# Reading an antibody interface with a bacterial DUF4160 protein

The starting design was an antibody Fv set against a bacterial DUF4160 domain-containing protein, spanning a helical surface and neighbouring loops. All structures and outcomes described here were computed, and none has been checked by experiment.

Target: MPEICTFYGIRITINWEKNAPHHKPHFHASYGGFEAVYSTEGELLAGKLPPRQTKLVIAWAALHKPELDDNWYLASSNGTCFRIDPLI

Starting design: VH: QITLKESGPTLVKPTQTLTLTCSFSGFSLSFAFTAVGWIRQPPGKALEWLALIDWEDDKSHTTSLKTRLTISKDTSKNQVVLTMTNMDPVDTATYYCARINVLLFLLAITVGIWGQGTTVTVSS VL: ELVLTQPPSVSAAPGQKVTISCSGSSSKVADTGISWYQQLPGTAPKLLIYDDQYRLSGIPDRFSGSKSGTSATLGITGLQTGDEADYYCGTPDVSLMIVVFGGGTELTVL

Folding the sequences together gives this model.
Amino acid sequence: MPEICTFYGIRITINWEKNAPHHKPHFHASYGGFEAVYSTEGELLAGKLPPRQTKLVIAWAALHKPELDDNWYLASSNGTCFRIDPLI
Amino acid sequence: QITLKESGPTLVKPTQTLTLTCSFSGFSLSFAFTAVGWIRQPPGKALEWLALIDWEDDKSHTTSLKTRLTISKDTSKNQVVLTMTNMDPVDTATYYCARINVLLFLLAITVGIWGQGTTVTVSS
Amino acid sequence: ELVLTQPPSVSAAPGQKVTISCSGSSSKVADTGISWYQQLPGTAPKLLIYDDQYRLSGIPDRFSGSKSGTSATLGITGLQTGDEADYYCGTPDVSLMIVVFGGGTELTVL
Repeated sequence: MPEICTFYGIRITINWEKNAPHHKPHFHASYGGFEAVYSTEGELLAGKLPPRQTKLVIAWAALHKPELDDNWYLASSNGTCFRIDPLI
Repeated sequence: QITLKESGPTLVKPTQTLTLTCSFSGFSLSFAFTAVGWIRQPPGKALEWLALIDWEDDKSHTTSLKTRLTISKDTSKNQVVLTMTNMDPVDTATYYCARINVLLFLLAITVGIWGQGTTVTVSS
Repeated sequence: ELVLTQPPSVSAAPGQKVTISCSGSSSKVADTGISWYQQLPGTAPKLLIYDDQYRLSGIPDRFSGSKSGTSATLGITGLQTGDEADYYCGTPDVSLMIVVFGGGTELTVL
């Protein structure tokens, strides 16, 4: 899973899954032992982060939706993902 | 790549008004949580905050210089302009512009990326 | 008015550890993130650490930050001659929407 961003101890990765039909474009966020999956629209799809980190991820995803969609396309088409600017 | 570059006069006379322009690329002041600010440093001295302007056109200025400072933006040109009136030899410094993120829900204002700075000398 | 106080200078030999303190004059510093900036001679400052402890991407892990109450510390291990610089702490005063900087610390590597 390529790491595309880190900030405030949160690690963002893209994991494209070939056999998962009708999945929304999404990314994974981890913090400490917590993990969550968000759509590139900022919708929580699975898991949970603590409240502070949730606010950070939602804000970051809203800022970087075009880059998140581009990285999803690259991951799904055997391309190389690129790093996205952190929210600091 | 995010970059910022300061431009303007390098020499001004006492009482004159200094106008500095920050031209930046790789981000926009139309982006939420985004601001551009100005910091100065007199020769051999500490960093001193001056002002910021954010994506909502909200502005702040350091209290001691509030009446002398004006900050404005042109989002379409990726420029921010600082004006400082009534310049004095003590205002001789290197002036930096910087990309700043304002995350008030965290009580955070972070100076993320600095320009190279421009040195302004105030002398008769 | 919020003030951040740093020692004017610190020094240590190559390979050693040094710490740089940053003490806040207000209890508000306990609630706001401390940033650390490195200014190499003749250059602009650059961000090293933000929100007390997080390194900016590309900063070596021999730089570390921590905060206890209103006092923050920058730690540098394995000192190198290239670490010789001025180091500033900074934190927001959110009520004024400004950043307050410490007075700076000159690190000498002897």

Numbering runs sequentially along each chain, without an antibody numbering scheme.

On the target's helical surface, heavy-chain Phe33 of CDR-H1 rested on Ala59, while heavy-chain Phe105 and Leu106 of CDR-H3 together covered Arg52, Lys55, Leu56 and Ala59. Heavy-chain Asn101, Leu103 and Thr110 met the target's tail at Leu87 and Ile88. Light-chain Tyr50, Asp51 and Tyr54 gathered around the target's loop residue Tyr8.

## Mutant 1

This mutant changed heavy-chain asparagine 101 to tryptophan, light-chain tyrosine 50 to aspartate and light-chain tyrosine 54 to asparagine. The asparagine had touched target Ile88, and both tyrosines had packed against target Tyr8 and hydrogen-bonded to its backbone.

Predicted affinity fell sharply, and the antibody could not be placed reliably. The short polar replacements probably could not supply the tyrosines' reach or aromatic surface.

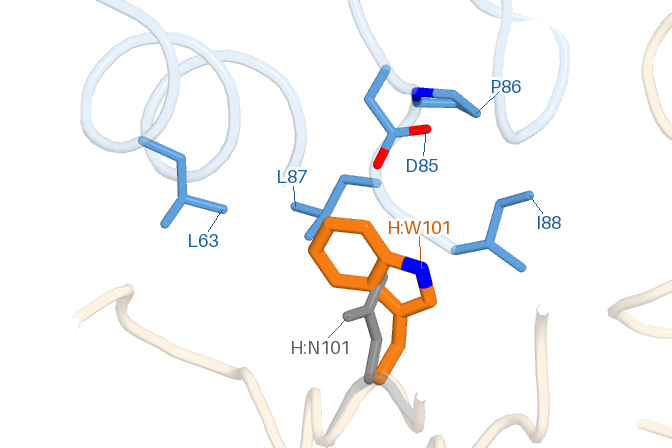
Heavy-chain asparagine 101 (gray) to tryptophan (orange), overlaid on the earlier pose, with target residues including Leu87 and Ile88 in blue. Throughout, dashed lines are the polar contacts of just the one model drawn; the text counts only contacts that most of the models share.

## Mutant 2

Next came heavy-chain arginine 99 to lysine, light-chain tyrosine 50 to phenylalanine and light-chain leucine 56 to tyrosine. The arginine had no stable contact, the tyrosine lay against target Tyr8 and Ile88, and the leucine grazed Ile88.

The combination was predicted to weaken binding. No dependable pose emerged, but phenylalanine lacks a hydroxyl, so losing the hydrogen bond to target Tyr8 was a plausible cause.

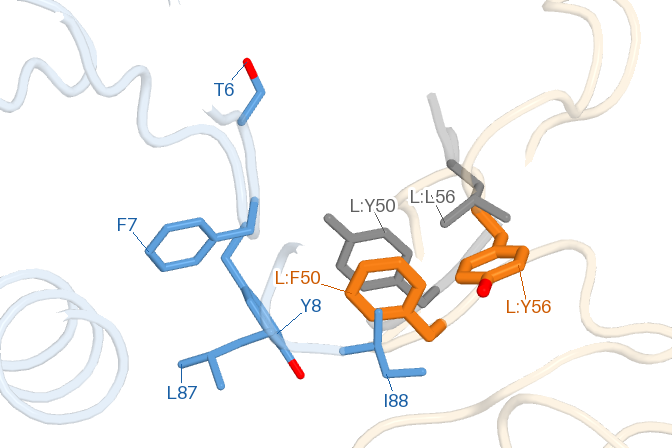
Light-chain tyrosine 50 to phenylalanine and leucine 56 to tyrosine, near target Tyr8 and Ile88.

## Mutant 3

The heavy-chain mutations here were alanine 32 to proline and asparagine 101 to arginine. The alanine had brushed target Leu63, and the asparagine had rested on target Ile88.

The pair was predicted to stabilize the complex greatly, and this mutant replaced the start as the incumbent. Proline packed against target Leu63, and arginine reached target Leu87 as well as Ile88. The hydrogen bond to the Ile88 backbone passed from heavy-chain Thr110 to heavy-chain Arg99, and light-chain Leu56 settled against the same residue. Fuller coverage of these hydrophobic side chains probably helped, though neither mutation was tested alone.

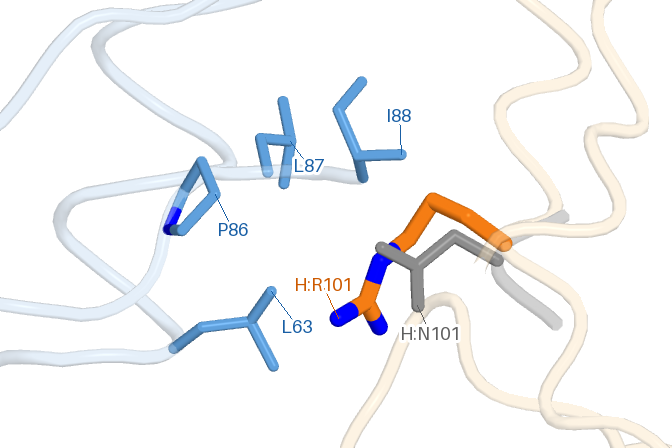
Heavy-chain asparagine 101 to arginine, beside target Leu87 and Ile88.

## Mutant 4

Heavy-chain phenylalanine 33 to valine was combined with light-chain tyrosine 50 to glutamate and tyrosine 54 to phenylalanine. The original phenylalanine had covered target Ala59, while the tyrosines held the backbone of target Tyr8.

These changes were predicted to be strongly deleterious, leaving no trustworthy pose. Removing both tyrosine hydroxyls may have released the loop, while the smaller valine may have fallen short of the helix.

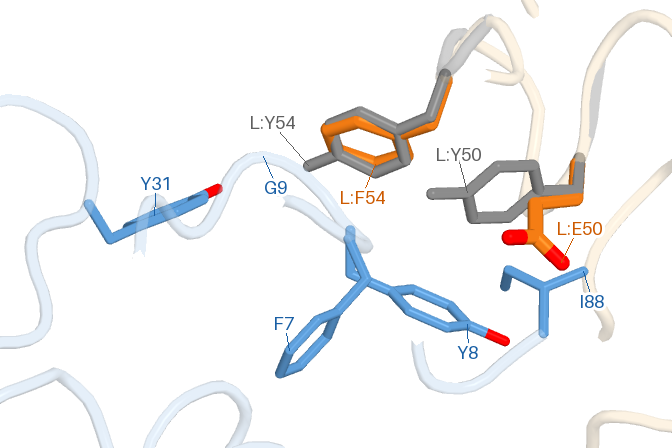
Light-chain tyrosine 50 to glutamate and tyrosine 54 to phenylalanine, overlaid on the earlier pose near target Tyr8 and Gly9.

## Mutant 5

Within heavy-chain CDR-H3, this mutant changed arginine 99 to isoleucine, leucine 103 to valine and leucine 106 to tryptophan. The arginine had bonded to target Ile88, and the leucines had together contacted target Tyr8, Arg52, Leu56 and Leu87.

Binding was predicted to be much weaker, and the antibody's placement was uncertain. Isoleucine cannot donate a side-chain hydrogen bond, and resizing the leucines may have spoiled their fit despite keeping them hydrophobic.

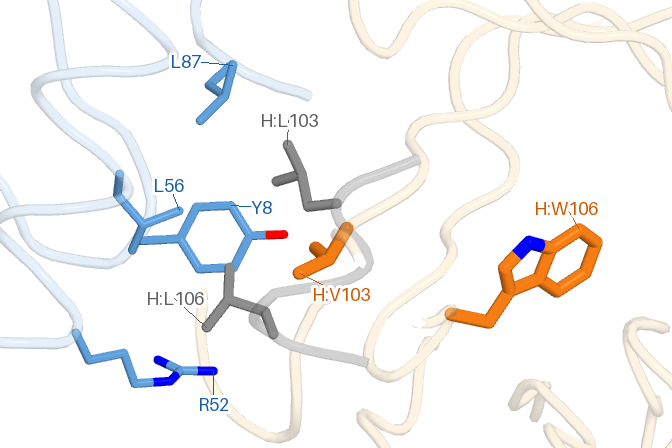
Heavy-chain leucine 103 to valine and leucine 106 to tryptophan, overlaid on the earlier pose near target Tyr8, Leu56 and Leu87.

## Mutant 6

Heavy-chain proline 32 to phenylalanine came with light-chain serine 95 to aspartate and leucine 96 to aspartate. Only the proline had a steady partner, target Leu63.

The set was predicted to be neutral, so the incumbent stayed. Phenylalanine reached target Ala62 and Leu63, the aspartates made no lasting contact, and heavy-chain Arg99 and Arg101 formed salt bridges with target Asp85. Why these additions brought no benefit was unclear.

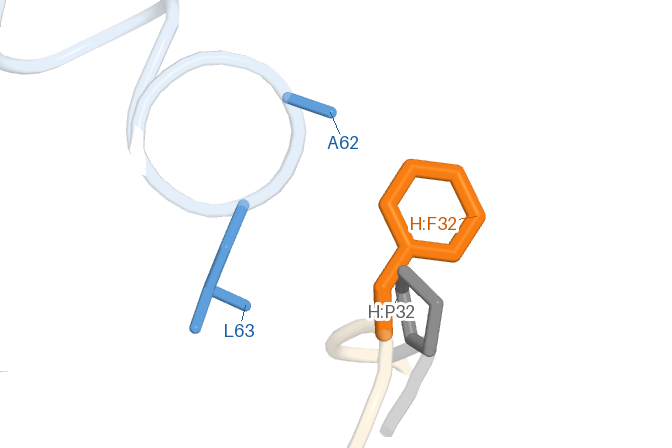
Heavy-chain proline 32 to phenylalanine, beside target Ala62 and Leu63.

## Mutant 7

This mutant paired heavy-chain arginine 99 to tyrosine with light-chain tyrosine 50 to phenylalanine. The old residues had hydrogen-bonded to the target backbone at Ile88 and Tyr8, respectively.

A large decrease in predicted affinity followed, with no credible pose. Disrupting both backbone bonds was a likely explanation, although their contributions could not be separated.

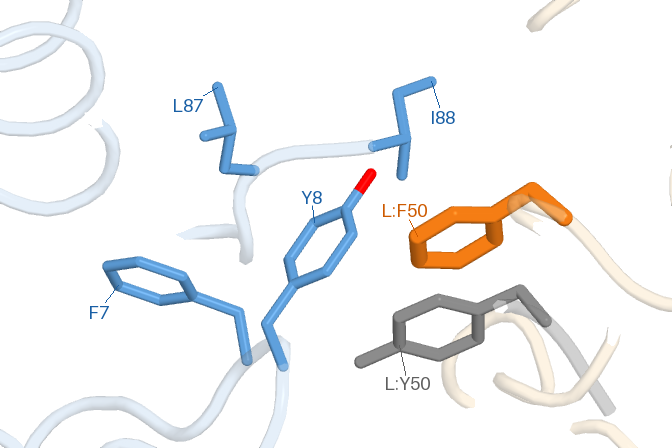
Light-chain tyrosine 50 to phenylalanine, near target Tyr8 and Ile88.

## Mutant 8

Heavy-chain proline 32 to phenylalanine returned, now with light-chain isoleucine 34 to phenylalanine and proline 92 to alanine. The heavy-chain proline had sat on target Leu63, and neither light-chain residue had consistently touched the target.

Predicted affinity was essentially unchanged, and the mutations were not kept. Heavy-chain Phe32 only skimmed target Ala62 and Leu63, and the light-chain replacements found no steady partner. The salt bridges to target Asp85 reappeared, suggesting that they added little, perhaps because pairing charges costs them contact with water.

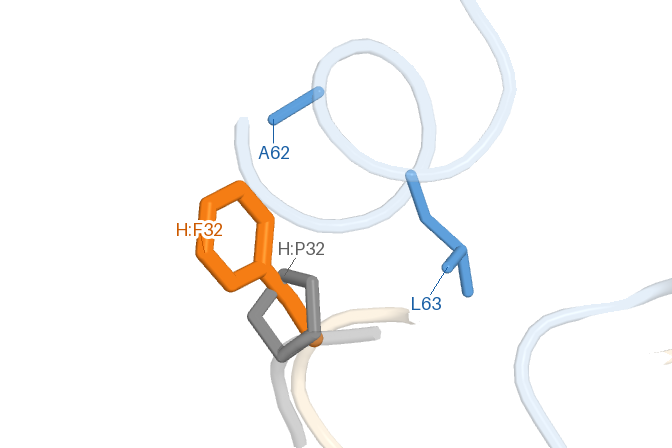
Heavy-chain proline 32 to phenylalanine, with target Ala62 and Leu63.

## Mutant 9

The heavy-chain mutations were phenylalanine 33 to threonine, arginine 101 to serine and alanine 108 to glycine. On the target, the phenylalanine had met Ala59, the arginine had covered Leu87 and Ile88, and the alanine had grazed Tyr8.

Together they were predicted to destabilize the complex severely. Threonine merely brushed target Leu63, serine scarcely reached target Ile88, and glycine had no stable contact. The smaller residues apparently gave up too much packing.

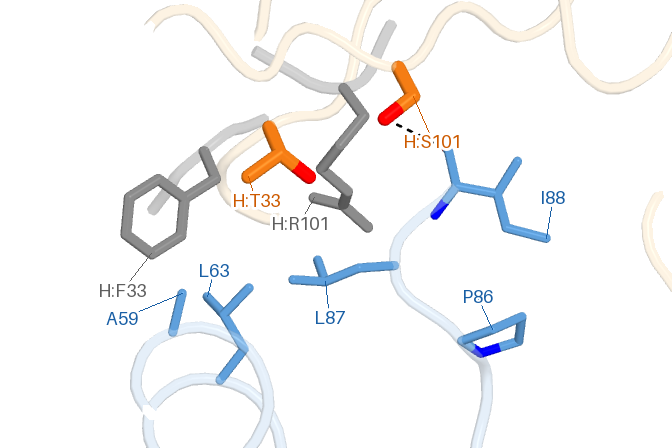
Heavy-chain arginine 101 to serine and phenylalanine 33 to threonine, near target Ala59, Leu63 and Ile88.

## Mutant 10

This mutant changed light-chain tyrosine 50 to serine and tyrosine 54 to histidine. Both had held target Tyr8, with the former also touching target Ile88 and the latter target Gly9.

The pair was predicted to weaken binding greatly, and no reliable pose was found. With nothing else altered, this was the clearest evidence that at least one of these tyrosines mattered, probably for combining ring packing with a backbone hydrogen bond.

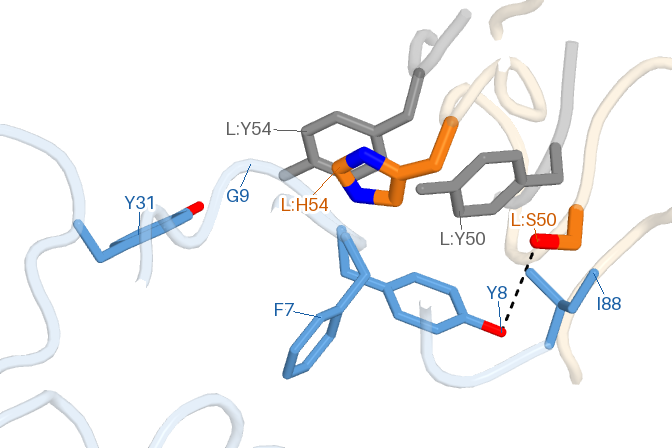
Light-chain tyrosine 50 to serine and tyrosine 54 to histidine, around target Tyr8, Gly9 and Ile88.

## Mutant 11

Heavy-chain phenylalanine 31 to threonine accompanied heavy-chain leucine 107 to aspartate. The phenylalanine had leaned on target Leu63, whereas the leucine had no regular partner.

Predicted affinity increased, making this the incumbent. Threonine touched target Leu63 only lightly and aspartate made no steady contact, but heavy-chain Arg101 gained a hydrogen bond to the backbone of target Ile88. The benefit may have been indirect, since the mutated residues' own contacts did not explain it.

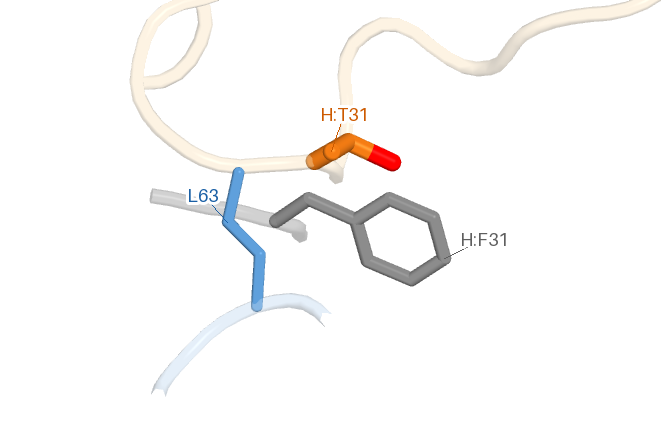
Heavy-chain phenylalanine 31 to threonine, beside target Leu63.

## Mutant 12

Heavy-chain leucine 103 to glutamate and leucine 106 to serine were joined by light-chain aspartate 51 to phenylalanine. The leucines had packed among target Tyr8, Arg52, Leu56 and Leu87. The aspartate had touched target Tyr8 and formed a salt bridge with Arg52.

The result was predicted to be highly deleterious, with the pose unresolved. Polar side chains probably suited the hydrophobic patch poorly, and phenylalanine could not preserve the charge pair.

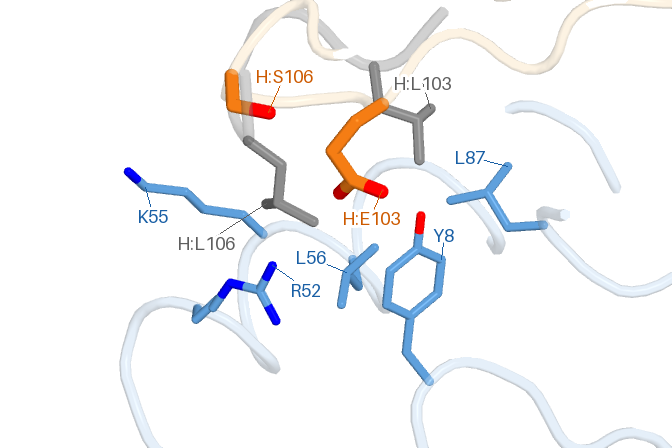
Heavy-chain leucine 103 to glutamate and leucine 106 to serine, overlaid on the earlier pose near target Tyr8, Leu56 and Leu87.

## Mutant 13

The light-chain mutations here were aspartate 51 to tyrosine and leucine 56 to glutamine. The aspartate had engaged target Tyr8 and Arg52, and the leucine had brushed target Ile88.

Predicted affinity decreased. Tyrosine kept the packing on target Tyr8 but replaced the Arg52 salt bridge with a hydrogen bond, while glutamine still grazed Ile88. Heavy-chain Phe105 also lost contact with target Ala59, and light-chain Tyr54 lost a hydrogen bond to target Tyr31. The missing negative charge may have contributed.

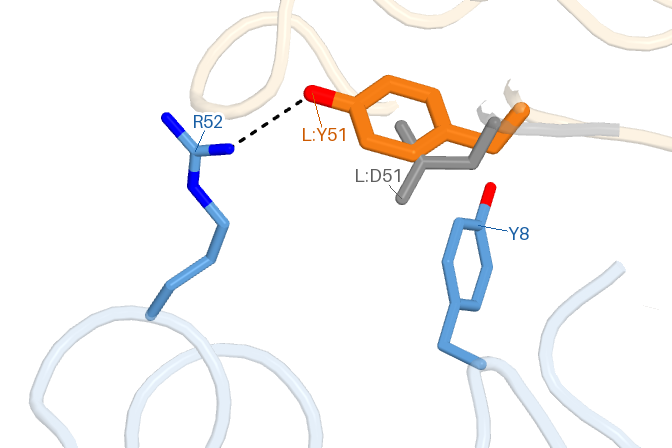
Light-chain aspartate 51 to tyrosine, beside target Tyr8 and Arg52.

## Mutant 14

This mutant combined heavy-chain proline 32 to isoleucine and alanine 108 to isoleucine with light-chain leucine 56 to valine. The proline had rested on target Leu63, while the alanine and leucine had just reached target Tyr8 and Ile88, respectively.

The mutations were predicted to strengthen binding and were carried forward. Heavy-chain Ile32 covered target Ala62 and Leu63, heavy-chain Ile108 packed against target Tyr8, and heavy-chain Leu106 gained target Lys55. Light-chain Val56 had no steady contact. Heavy-chain Phe33 and Leu103 left target Leu63 and Tyr8, respectively, and heavy-chain Arg101 lost its backbone bond. The new packing plausibly outweighed those losses.

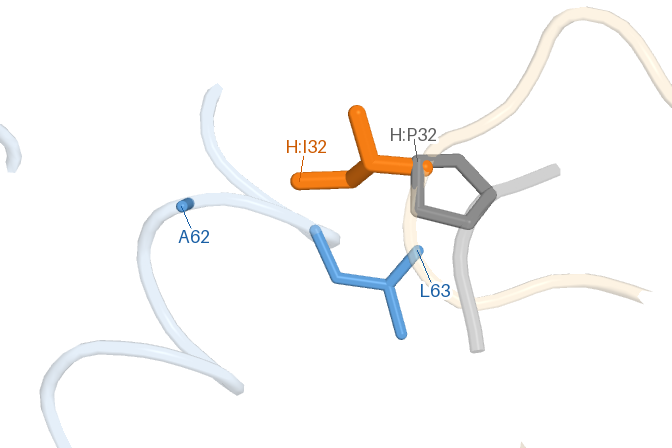
Heavy-chain proline 32 to isoleucine, beside target Ala62 and Leu63.

## Mutant 15

Heavy-chain leucine 103 to aspartate was paired with heavy-chain leucine 106 to asparagine. The first leucine had contacted target Leu87, and the second target Lys55 and Leu56.

The pair was predicted to destabilize the complex greatly and yielded no convincing pose. Both replacements roughly resemble leucine in shape, which pointed to their polarity as the likely problem.

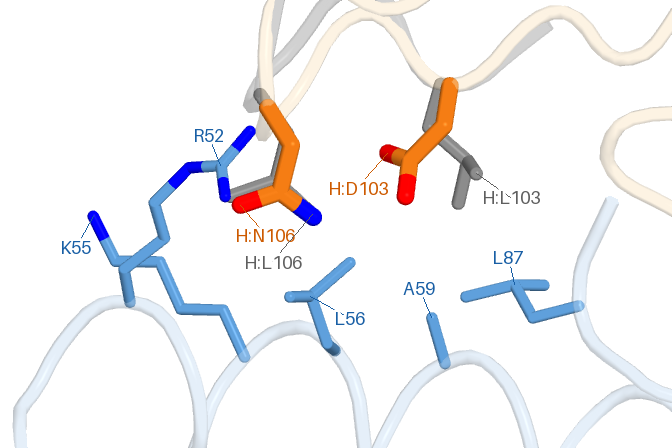
Heavy-chain leucine 103 to aspartate and leucine 106 to asparagine, overlaid on the earlier pose near target Lys55, Leu56 and Leu87.

## The final design

Mutant 14 was the best overall, with a confidently modelled interface and predicted binding far stronger than the start's. It carried heavy-chain Thr31, Ile32, Arg101, Asp107 and Ile108, plus light-chain Val56.

Final design: VH: QITLKESGPTLVKPTQTLTLTCSFSGFSLSTIFTAVGWIRQPPGKALEWLALIDWEDDKSHTTSLKTRLTISKDTSKNQVVLTMTNMDPVDTATYYCARIRVLLFLDIITVGIWGQGTTVTVSS VL: ELVLTQPPSVSAAPGQKVTISCSGSSSKVADTGISWYQQLPGTAPKLLIYDDQYRVSGIPDRFSGSKSGTSATLGITGLQTGDEADYYCGTPDVSLMIVVFGGGTELTVL

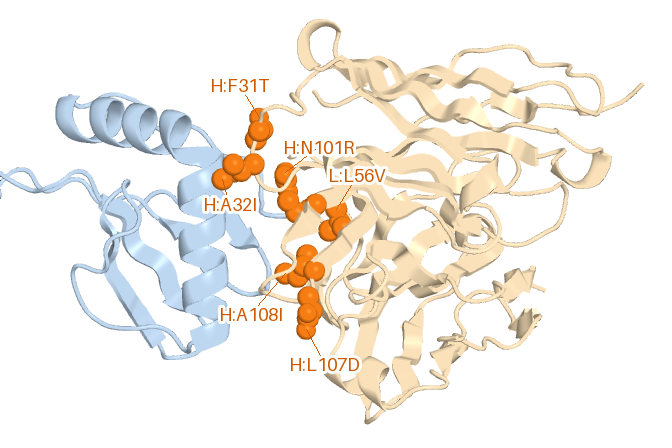
The final complex, with the target in pale blue, the binder in pale orange and side chains that differ from the start as orange spheres.

## What this target wants

Around target Tyr8, the predictions favored tyrosines at light-chain 50 and 54, offering both rings and hydrogen bonds to the backbone. They also favored aspartate at light-chain 51, opposite target Arg52. At the target's tail, they preferred heavy-chain Arg99 bonding to the Ile88 backbone, a long arginine at heavy-chain 101 lying against Ile88, and leucine at heavy-chain 103 on Leu87.

The target's helical surface was best served by nonpolar heavy-chain residues: Ile32, Phe33 and Leu106. Heavy-chain Ile108 added similar packing on target Tyr8.

Because every mutant carried several mutations, these individual preferences remain inferences. The predictions argued against stripping the tyrosine hydroxyls, shrinking heavy-chain 33 and 101, making heavy-chain 103 and 106 polar, or giving up the salt bridge to target Arg52. Extra salt bridges to target Asp85 came with no predicted gain.